The target is a SnoaL-like domain protein from Bacteroidota.

Target sequence: MNTTMTSKDAVAGFFSAFGSGDFEGVLNAFDDNVKIVAVREGALQEGSLYGTYEGREGLQAFLSGMGSEFNTQAFDVANVMGEGNVAFANGSFTHEIKKTGKLFSSDWALMCVVENGKIKEYHFFEDSQSYTEANQ

Starting minibinder sequence: QKFNPKAIFLFFLMFPPFDLLDAMESAKNNDEERRRLRRKFKRLMKRNLRELFENAADDDETRAAARRALRLMRRKLRKIRRQ

Predicted complex (target, then binder):
Amino acid sequence: MNTTMTSKDAVAGFFSAFGSGDFEGVLNAFDDNVKIVAVREGALQEGSLYGTYEGREGLQAFLSGMGSEFNTQAFDVANVMGEGNVAFANGSFTHEIKKTGKLFSSDWALMCVVENGKIKEYHFFEDSQSYTEANQ
Amino acid sequence: QKFNPKAIFLFFLMFPPFDLLDAMESAKNNDEERRRLRRKFKRLMKRNLRELFENAADDDETRAAARRALRLMRRKLRKIRRQ
Repeated sequence: MNTTMTSKDAVAGFFSAFGSGDFEGVLNAFDDNVKIVAVREGALQEGSLYGTYEGREGLQAFLSGMGSEFNTQAFDVANVMGEGNVAFANGSFTHEIKKTGKLFSSDWALMCVVENGKIKEYHFFEDSQSYTEANQ
Repeated sequence: QKFNPKAIFLFFLMFPPFDLLDAMESAKNNDEERRRLRRKFKRLMKRNLRELFENAADDDETRAAARRALRLMRRKLRKIRRQ
């Protein structure tokens, strides 16, 4: 039995838990001291999900913020790749923005750093102009 | 790798109410805060249950995920009431 998890496997496992609605599995995919960057590094600003989230509190705020603002209509993962402790993924989504009723569609990319089978760094990239427009 | 978009939708739909339950559990020694959180949870769940019924259709994976989420929420509510 192989107990060592590759960076690709850790990220694929996160998406599997996420895609099956496994709340505990999603939370357990992350290191206690995770750094999450939603598109832009920096302080969180009112009215935007973009910024840096840290630790367990940050992870929960990030997930809760997305659930509070989005009704997801589609989410597709096209590729997951990894080498060493770094993994990348890409895909596309469509969310309805709850407060405006507008659709937000984007291609996305994800970069993760994995240590000890847990996601230690998580940087999600998307079309920020479309996000801003859908929120107006 | 293809994911079921309805299961992802359910995760996002149900995580904020789930997070409120965790907050209520953590506030076990503050009755006023618990009541405030419970009112917020009830409003959010009323809105989200409508969407849940609309999306927990004939897709067995999505229905199973919804049932798991609801069972977890009921278990947490019972634990909170016993505190």

All structures and binding outcomes described here were predicted by computation, and none was measured in an assay.

The first step made two binder substitutions, P16Q and M73V. P16, in helix 1, lay against target G67, while M73, in helix 3, grazed target F23. Carrying both, the binder was predicted to attach less firmly, and the starting design remained the current lead. The variant could not be placed reliably on the target, so neither substitution could be singled out.

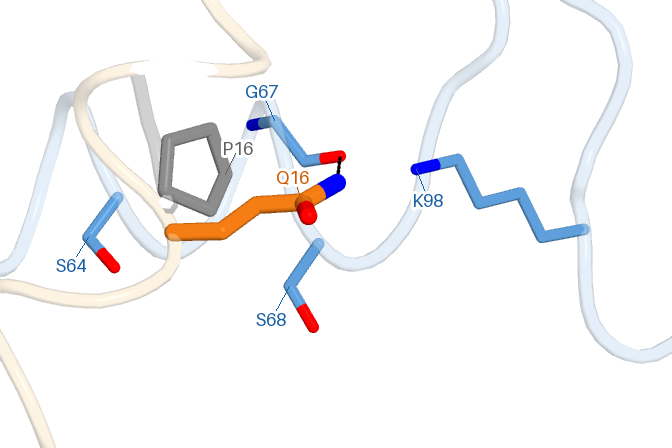
P16Q beside target S64, G67, S68 and K98, with the old side chain gray, the new one orange and target residues blue. Each close-up shows one of several predicted models, with close polar atoms joined by dashes; a bond that most other predictions lack is treated as absent in the text.

Step 2 paired F9Y with R68K. Binder F9 touched target N71, and binder R68 hydrogen-bonded to the backbone of target S20. The computed effect was to weaken binding, and both were dropped. No dependable pose emerged. Lysine may have been too short to keep arginine's hydrogen bond, though the added tyrosine hydroxyl could also have been responsible.

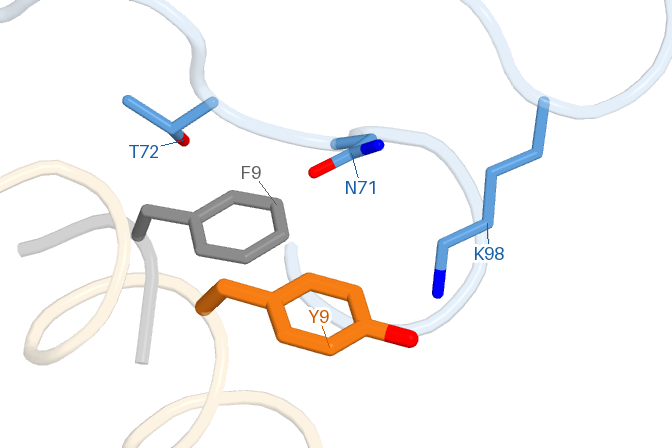
F9Y near target N71, T72 and K98.

Step 3 introduced F15L in helix 1, where the phenylalanine met target F23, L27, L63 and S64. The substitution seemed favorable to predicted binding, and the variant became the current lead. Leucine kept only target L63, but binder F3 gained target F18 and binder F18 gained target L27. The smaller side chain probably let other residues settle closer.

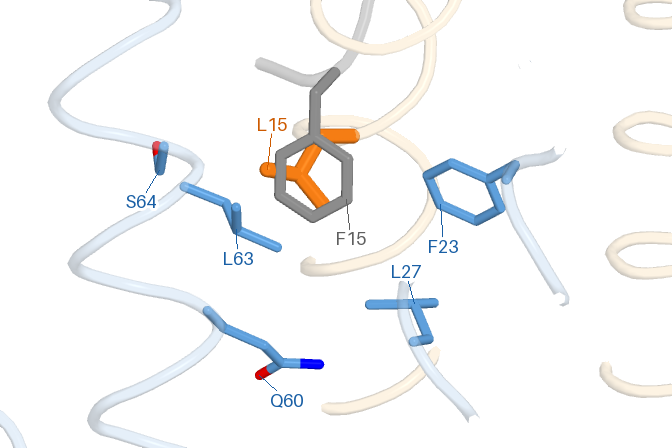
F15L among target F23, L27, Q60, L63 and S64.

Step 4 combined I8M and L72R. Binder I8 sat against target F18, T72 and F75, and binder L72, in helix 3, against target F23 and E24. The pair greatly destabilized the modelled complex and was discarded. Its binding position was uncertain. Either a flexible methionine among the aromatic rings or a new charge beside target F23 might have caused the loss.

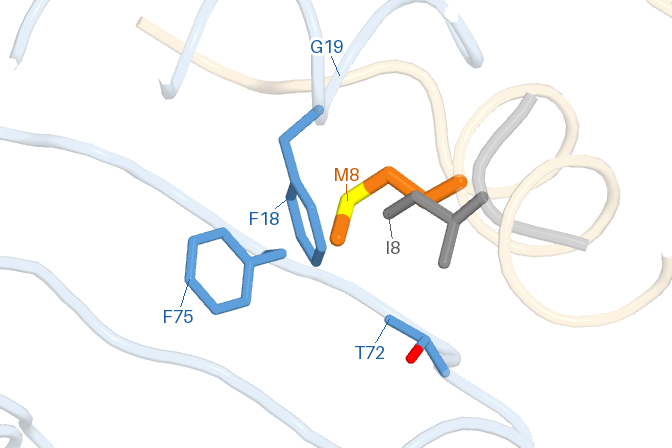
I8M near target F18, G19, T72 and F75.

Step 5 made F3I in the binder's N-terminal loop. F3 contacted target F15, F18, G19, F75 and V77, and formed a backbone hydrogen bond with target F75. Computed against the current lead, the result was positive for binding, and I3 was carried forward. Isoleucine lost only target F15, while binder A7 gained target G19. A compact, branched side chain probably suited this strand-like pairing while still reaching across the hydrophobic patch.

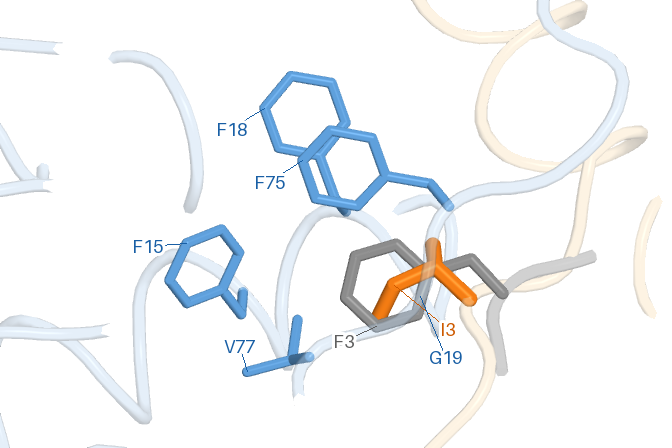
F3I beside target F15, F18, G19, F75 and V77.

Step 6 tried F18L in helix 1, replacing a ring that rested on target F23 and L27. With leucine, the binder was expected to attach about as firmly, so F18 stayed. L18 held only target F23. Binder A69 gained that residue, binder L15 lost it, and binder I3 lost target G19. The position apparently did not require an aromatic ring.

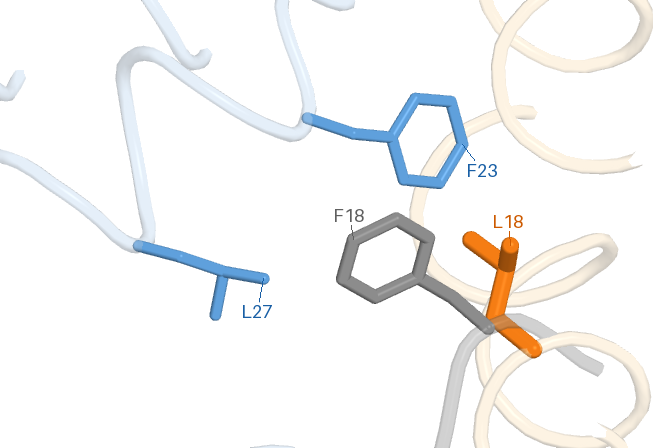
F18L next to target F23 and L27.

Step 7 brought F12S and F18E together. Binder F12 contacted target F18, L63, M66 and G67, and binder F18 covered target F23 and L27. Together they sharply weakened predicted binding, and neither was kept. The model found no convincing placement. Putting polar side chains over both hydrophobic patches was the likely cause, though their shares could not be separated.

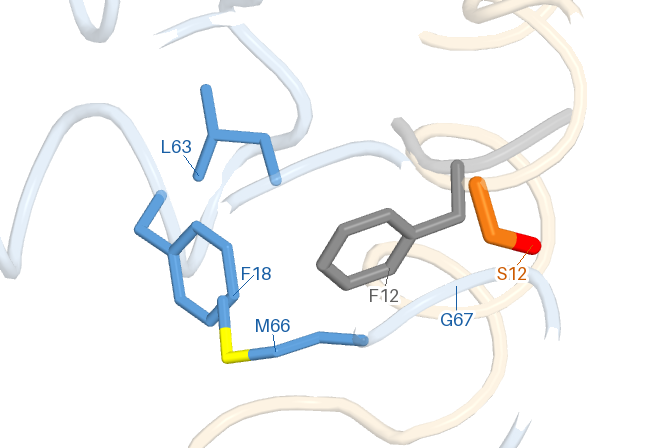
F12S facing target F18, L63, M66 and G67.

Step 8 made N4L at a loop residue that only brushed target G19. In the model this proved strongly unfavorable to binding, and N4 was retained. Leucine made no lasting target contact, binder D19 lost its hydrogen bond to target Q60, and binder A65 lost target G21. The slight original contact did not explain so large an effect. Asparagine often caps the start of a helix, and here it may have steadied helix 1.

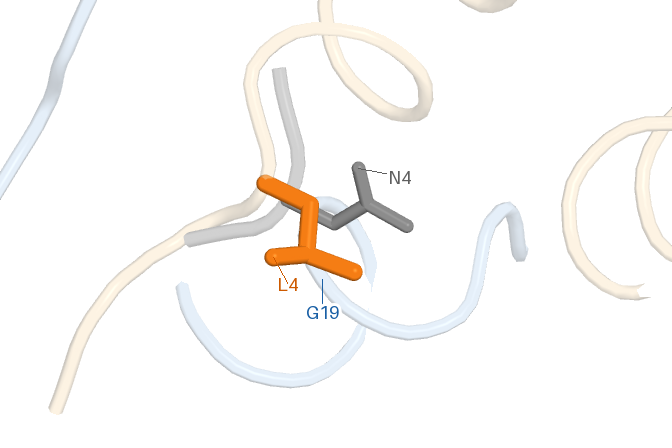
N4L near target G19.

Step 9 tested Q1G at the binder's N-terminus, whose backbone hydrogen-bonded to that of target V77. The predicted stability of the complex was essentially unchanged, as was the current lead. Glycine kept the backbone bond, which suggested that the glutamine side chain added little. Binder K2 lost its salt bridge to target D76, and binder I3 its contact with target G19, at no evident cost.

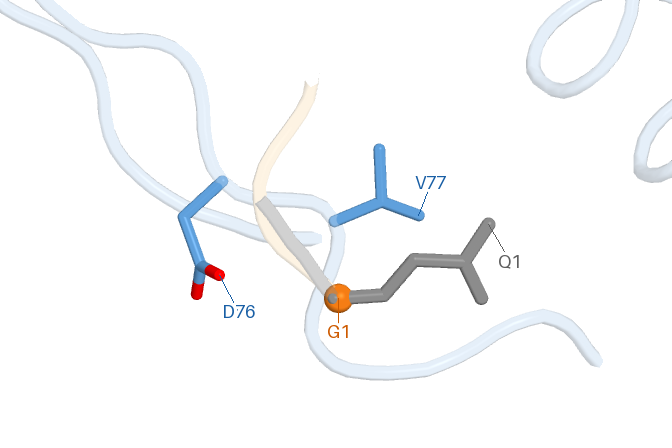
Q1G beside target D76 and V77.

Step 10 joined K2N with F12N. Binder K2 formed the salt bridge to target D76, and binder F12 lay against target F18, L63, M66 and G67. The computed outcome was strongly negative for binding, and the pair was rejected. The pose was unreliable. Since the salt bridge had seemed dispensable in step 9, losing the F12 ring was the likelier cause, although it was never changed alone.

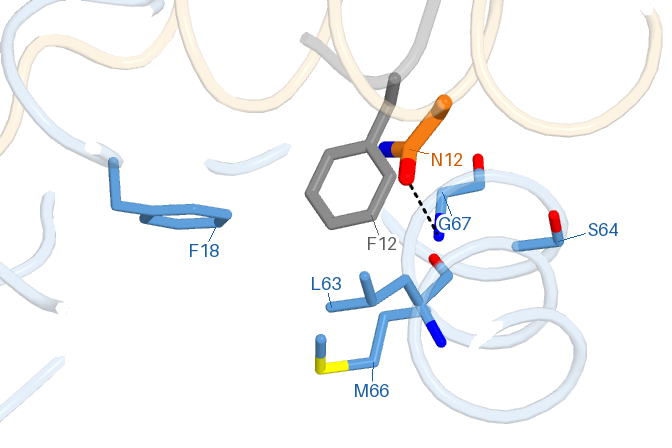
F12N among target F18, L63, S64, M66 and G67.

Step 11 made I3V. Binder I3 touched target F18, G19, F75 and V77, and its backbone paired with target F75. Carrying valine, the binder was predicted to hold less firmly, so I3 remained. V3 kept the backbone bond, but its side chain reached only target F75. Branching alone was evidently insufficient: valine seemed too short, whereas phenylalanine may have been too bulky.

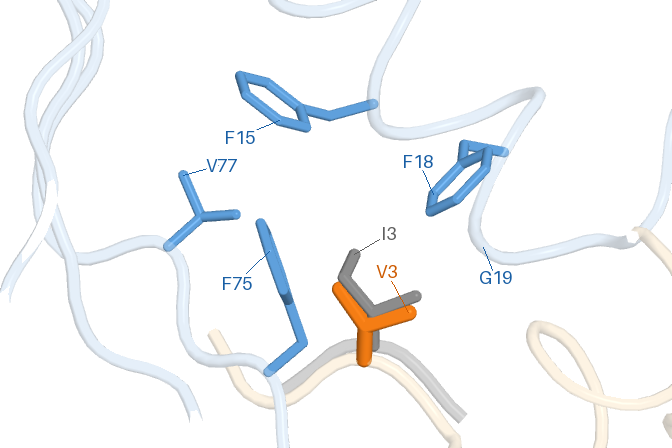
I3V near target F15, F18, G19, F75 and V77.

Step 12 combined Q1M and D19L. Binder Q1 made the backbone bond to target V77, and binder D19 touched and hydrogen-bonded to target Q60. Their joint effect was to strengthen predicted binding, and both entered the current lead. M1 preserved the backbone bond, while L19 lay against target Q60 without hydrogen bonding. Binder A69 gained target F23, and binder A65 lost target G21. Extra nonpolar surface may have helped, but neither substitution could be credited individually.

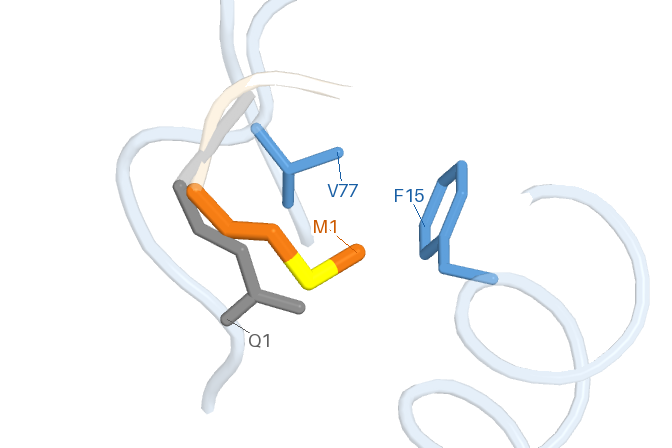
Q1M beside target F15 and V77.

Step 13 returned to L72R, this time alone, at the helix 3 leucine touching target F23 and E24. It seemed inconsequential for computed binding and was not adopted. Arginine contacted target F23 and D22 and formed a salt bridge with the latter, perhaps offsetting the lost leucine packing. This pointed to I8M as the main liability in step 4, although the current lead had changed since then.

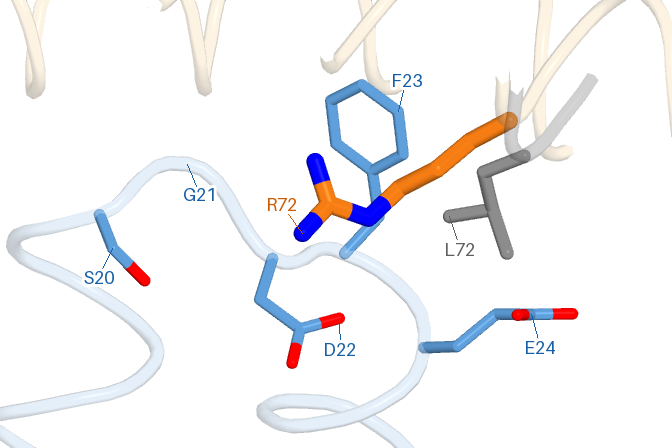
L72R near target S20, G21, D22, F23 and E24.

Step 14 made A7I in helix 1, where alanine only just reached target G19. The substitution stabilized the modelled complex and was carried forward. Isoleucine rested against target G19 and S20, and binder I3 picked up contact with target F18. The larger side chain probably filled space left open by these small target residues.

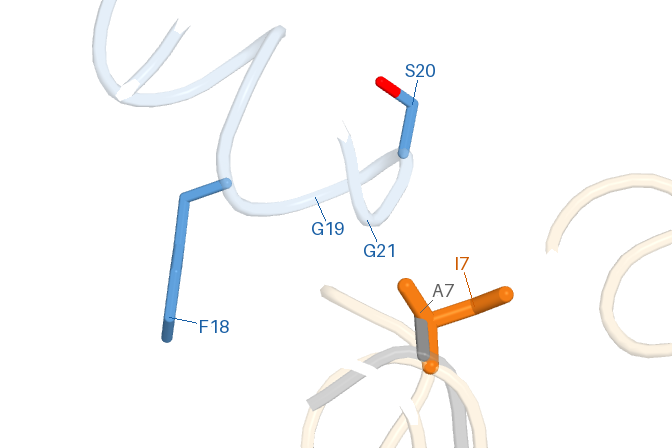
A7I beside target F18, G19, S20 and G21.

Step 15 introduced F11Y in helix 1, at a ring surrounded by target F18, G21, F23 and V26. Against the current lead, the computed result was strongly negative for binding, and F11 stayed. Tyrosine touched the same residues, but binder I3 lost target F18, binder L72 lost target E24, and binder R68 lost its hydrogen bond to target S20. The hydroxyl probably fitted poorly in this nonpolar pocket and displaced the binder.

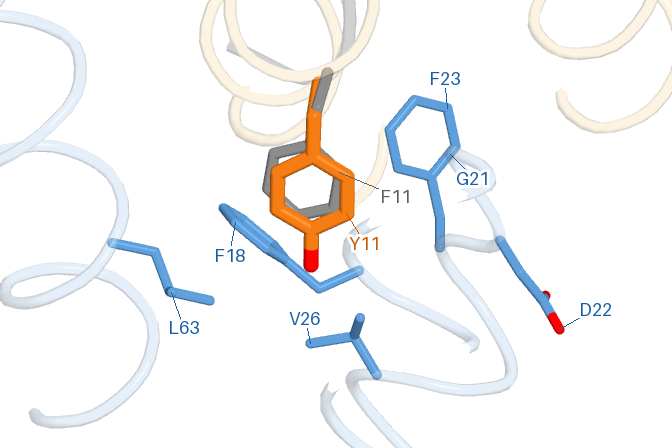
F11Y among target F18, G21, D22, F23, V26 and L63.

Step 16 paired L10F and D22L, both in helix 1. Binder L10 skimmed target F23, and binder D22 skimmed target L27. With both, the binder was expected to attach more firmly, and this became the current lead. F10 lay against target G21 and F23, while L22 only lightly met target L27 and Q60. Binder L15 gained target F23, binder A69 lost it, and binder K76 formed a salt bridge with target E24. Fuller coverage of target F23 or removal of an acid near target L27 could each have contributed.

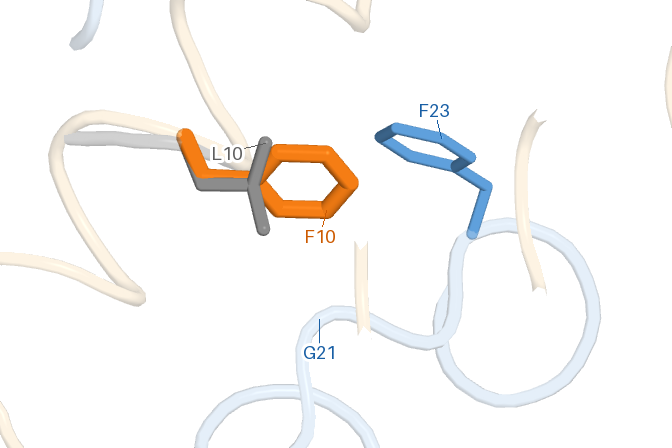
L10F next to target G21 and F23.

Step 17 made F18Y, where the binder's ring touched target F23, E24 and L27. This left predicted binding about as it was, so F18 was kept. Tyrosine retained target F23 and L27 but not E24. Unlike at binder position 11, the hydroxyl was tolerated, probably because this site was more exposed.

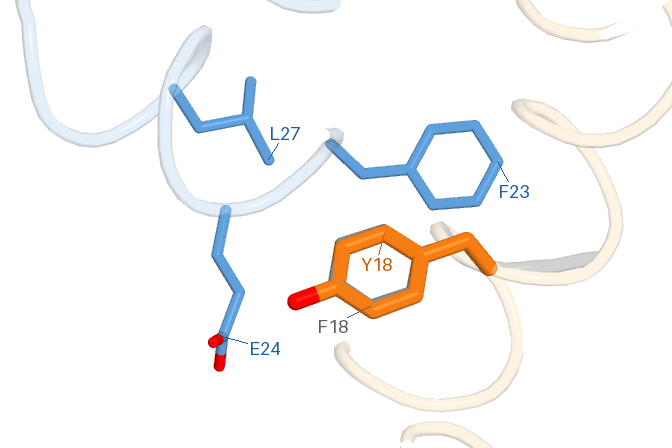
F18Y beside target F23, E24 and L27.

The best design overall came from step 16 and carried Q1M, F3I, A7I, L10F, F15L, D19L and D22L. It was predicted to bind far better than the starting design, with a confidently modelled interface.

Final sequence: MKINPKIIFFFFLMLPPFLLLLAMESAKNNDEERRRLRRKFKRLMKRNLRELFENAADDDETRAAARRALRLMRRKLRKIRRQ

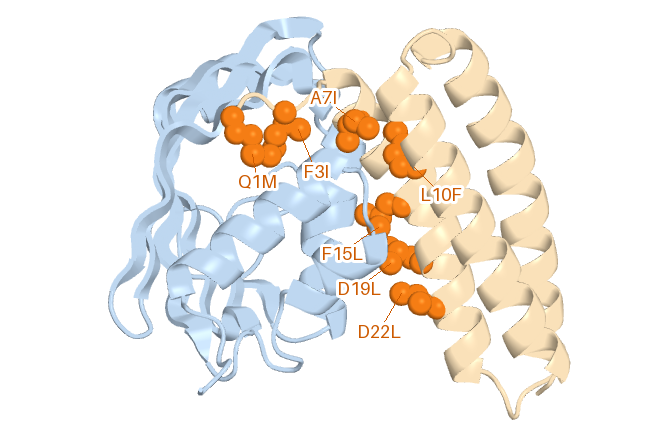
The final complex, with the target pale blue, the binder pale orange and side chains that differ from the start shown as orange spheres.

Overall, the predictions favored a closely fitted hydrophobic face on helix 1, covering target F18, F23, V26, L63 and M66. At its center were binder F11, which did not tolerate a hydroxyl, and F12 and I8, both best left alone, although the evidence for those two came from paired substitutions. Size mattered around this core: leucine outdid phenylalanine at binder position 15, and isoleucine outdid alanine at 7. Nonpolar residues at binder positions 1, 10, 19 and 22 were favored, but were tested only in pairs.

The predictions also favored an N-terminal loop paired with the backbone of target F75 and V77, with isoleucine at binder position 3 and asparagine at 4. Binder position 18 accepted phenylalanine, leucine or tyrosine, and position 72 leucine or arginine, while individual salt bridges seemed to matter little. The changes to avoid were polar groups in the hydrophobic core, a side chain as short as valine at position 3, and leucine in place of the probable helix cap at position 4.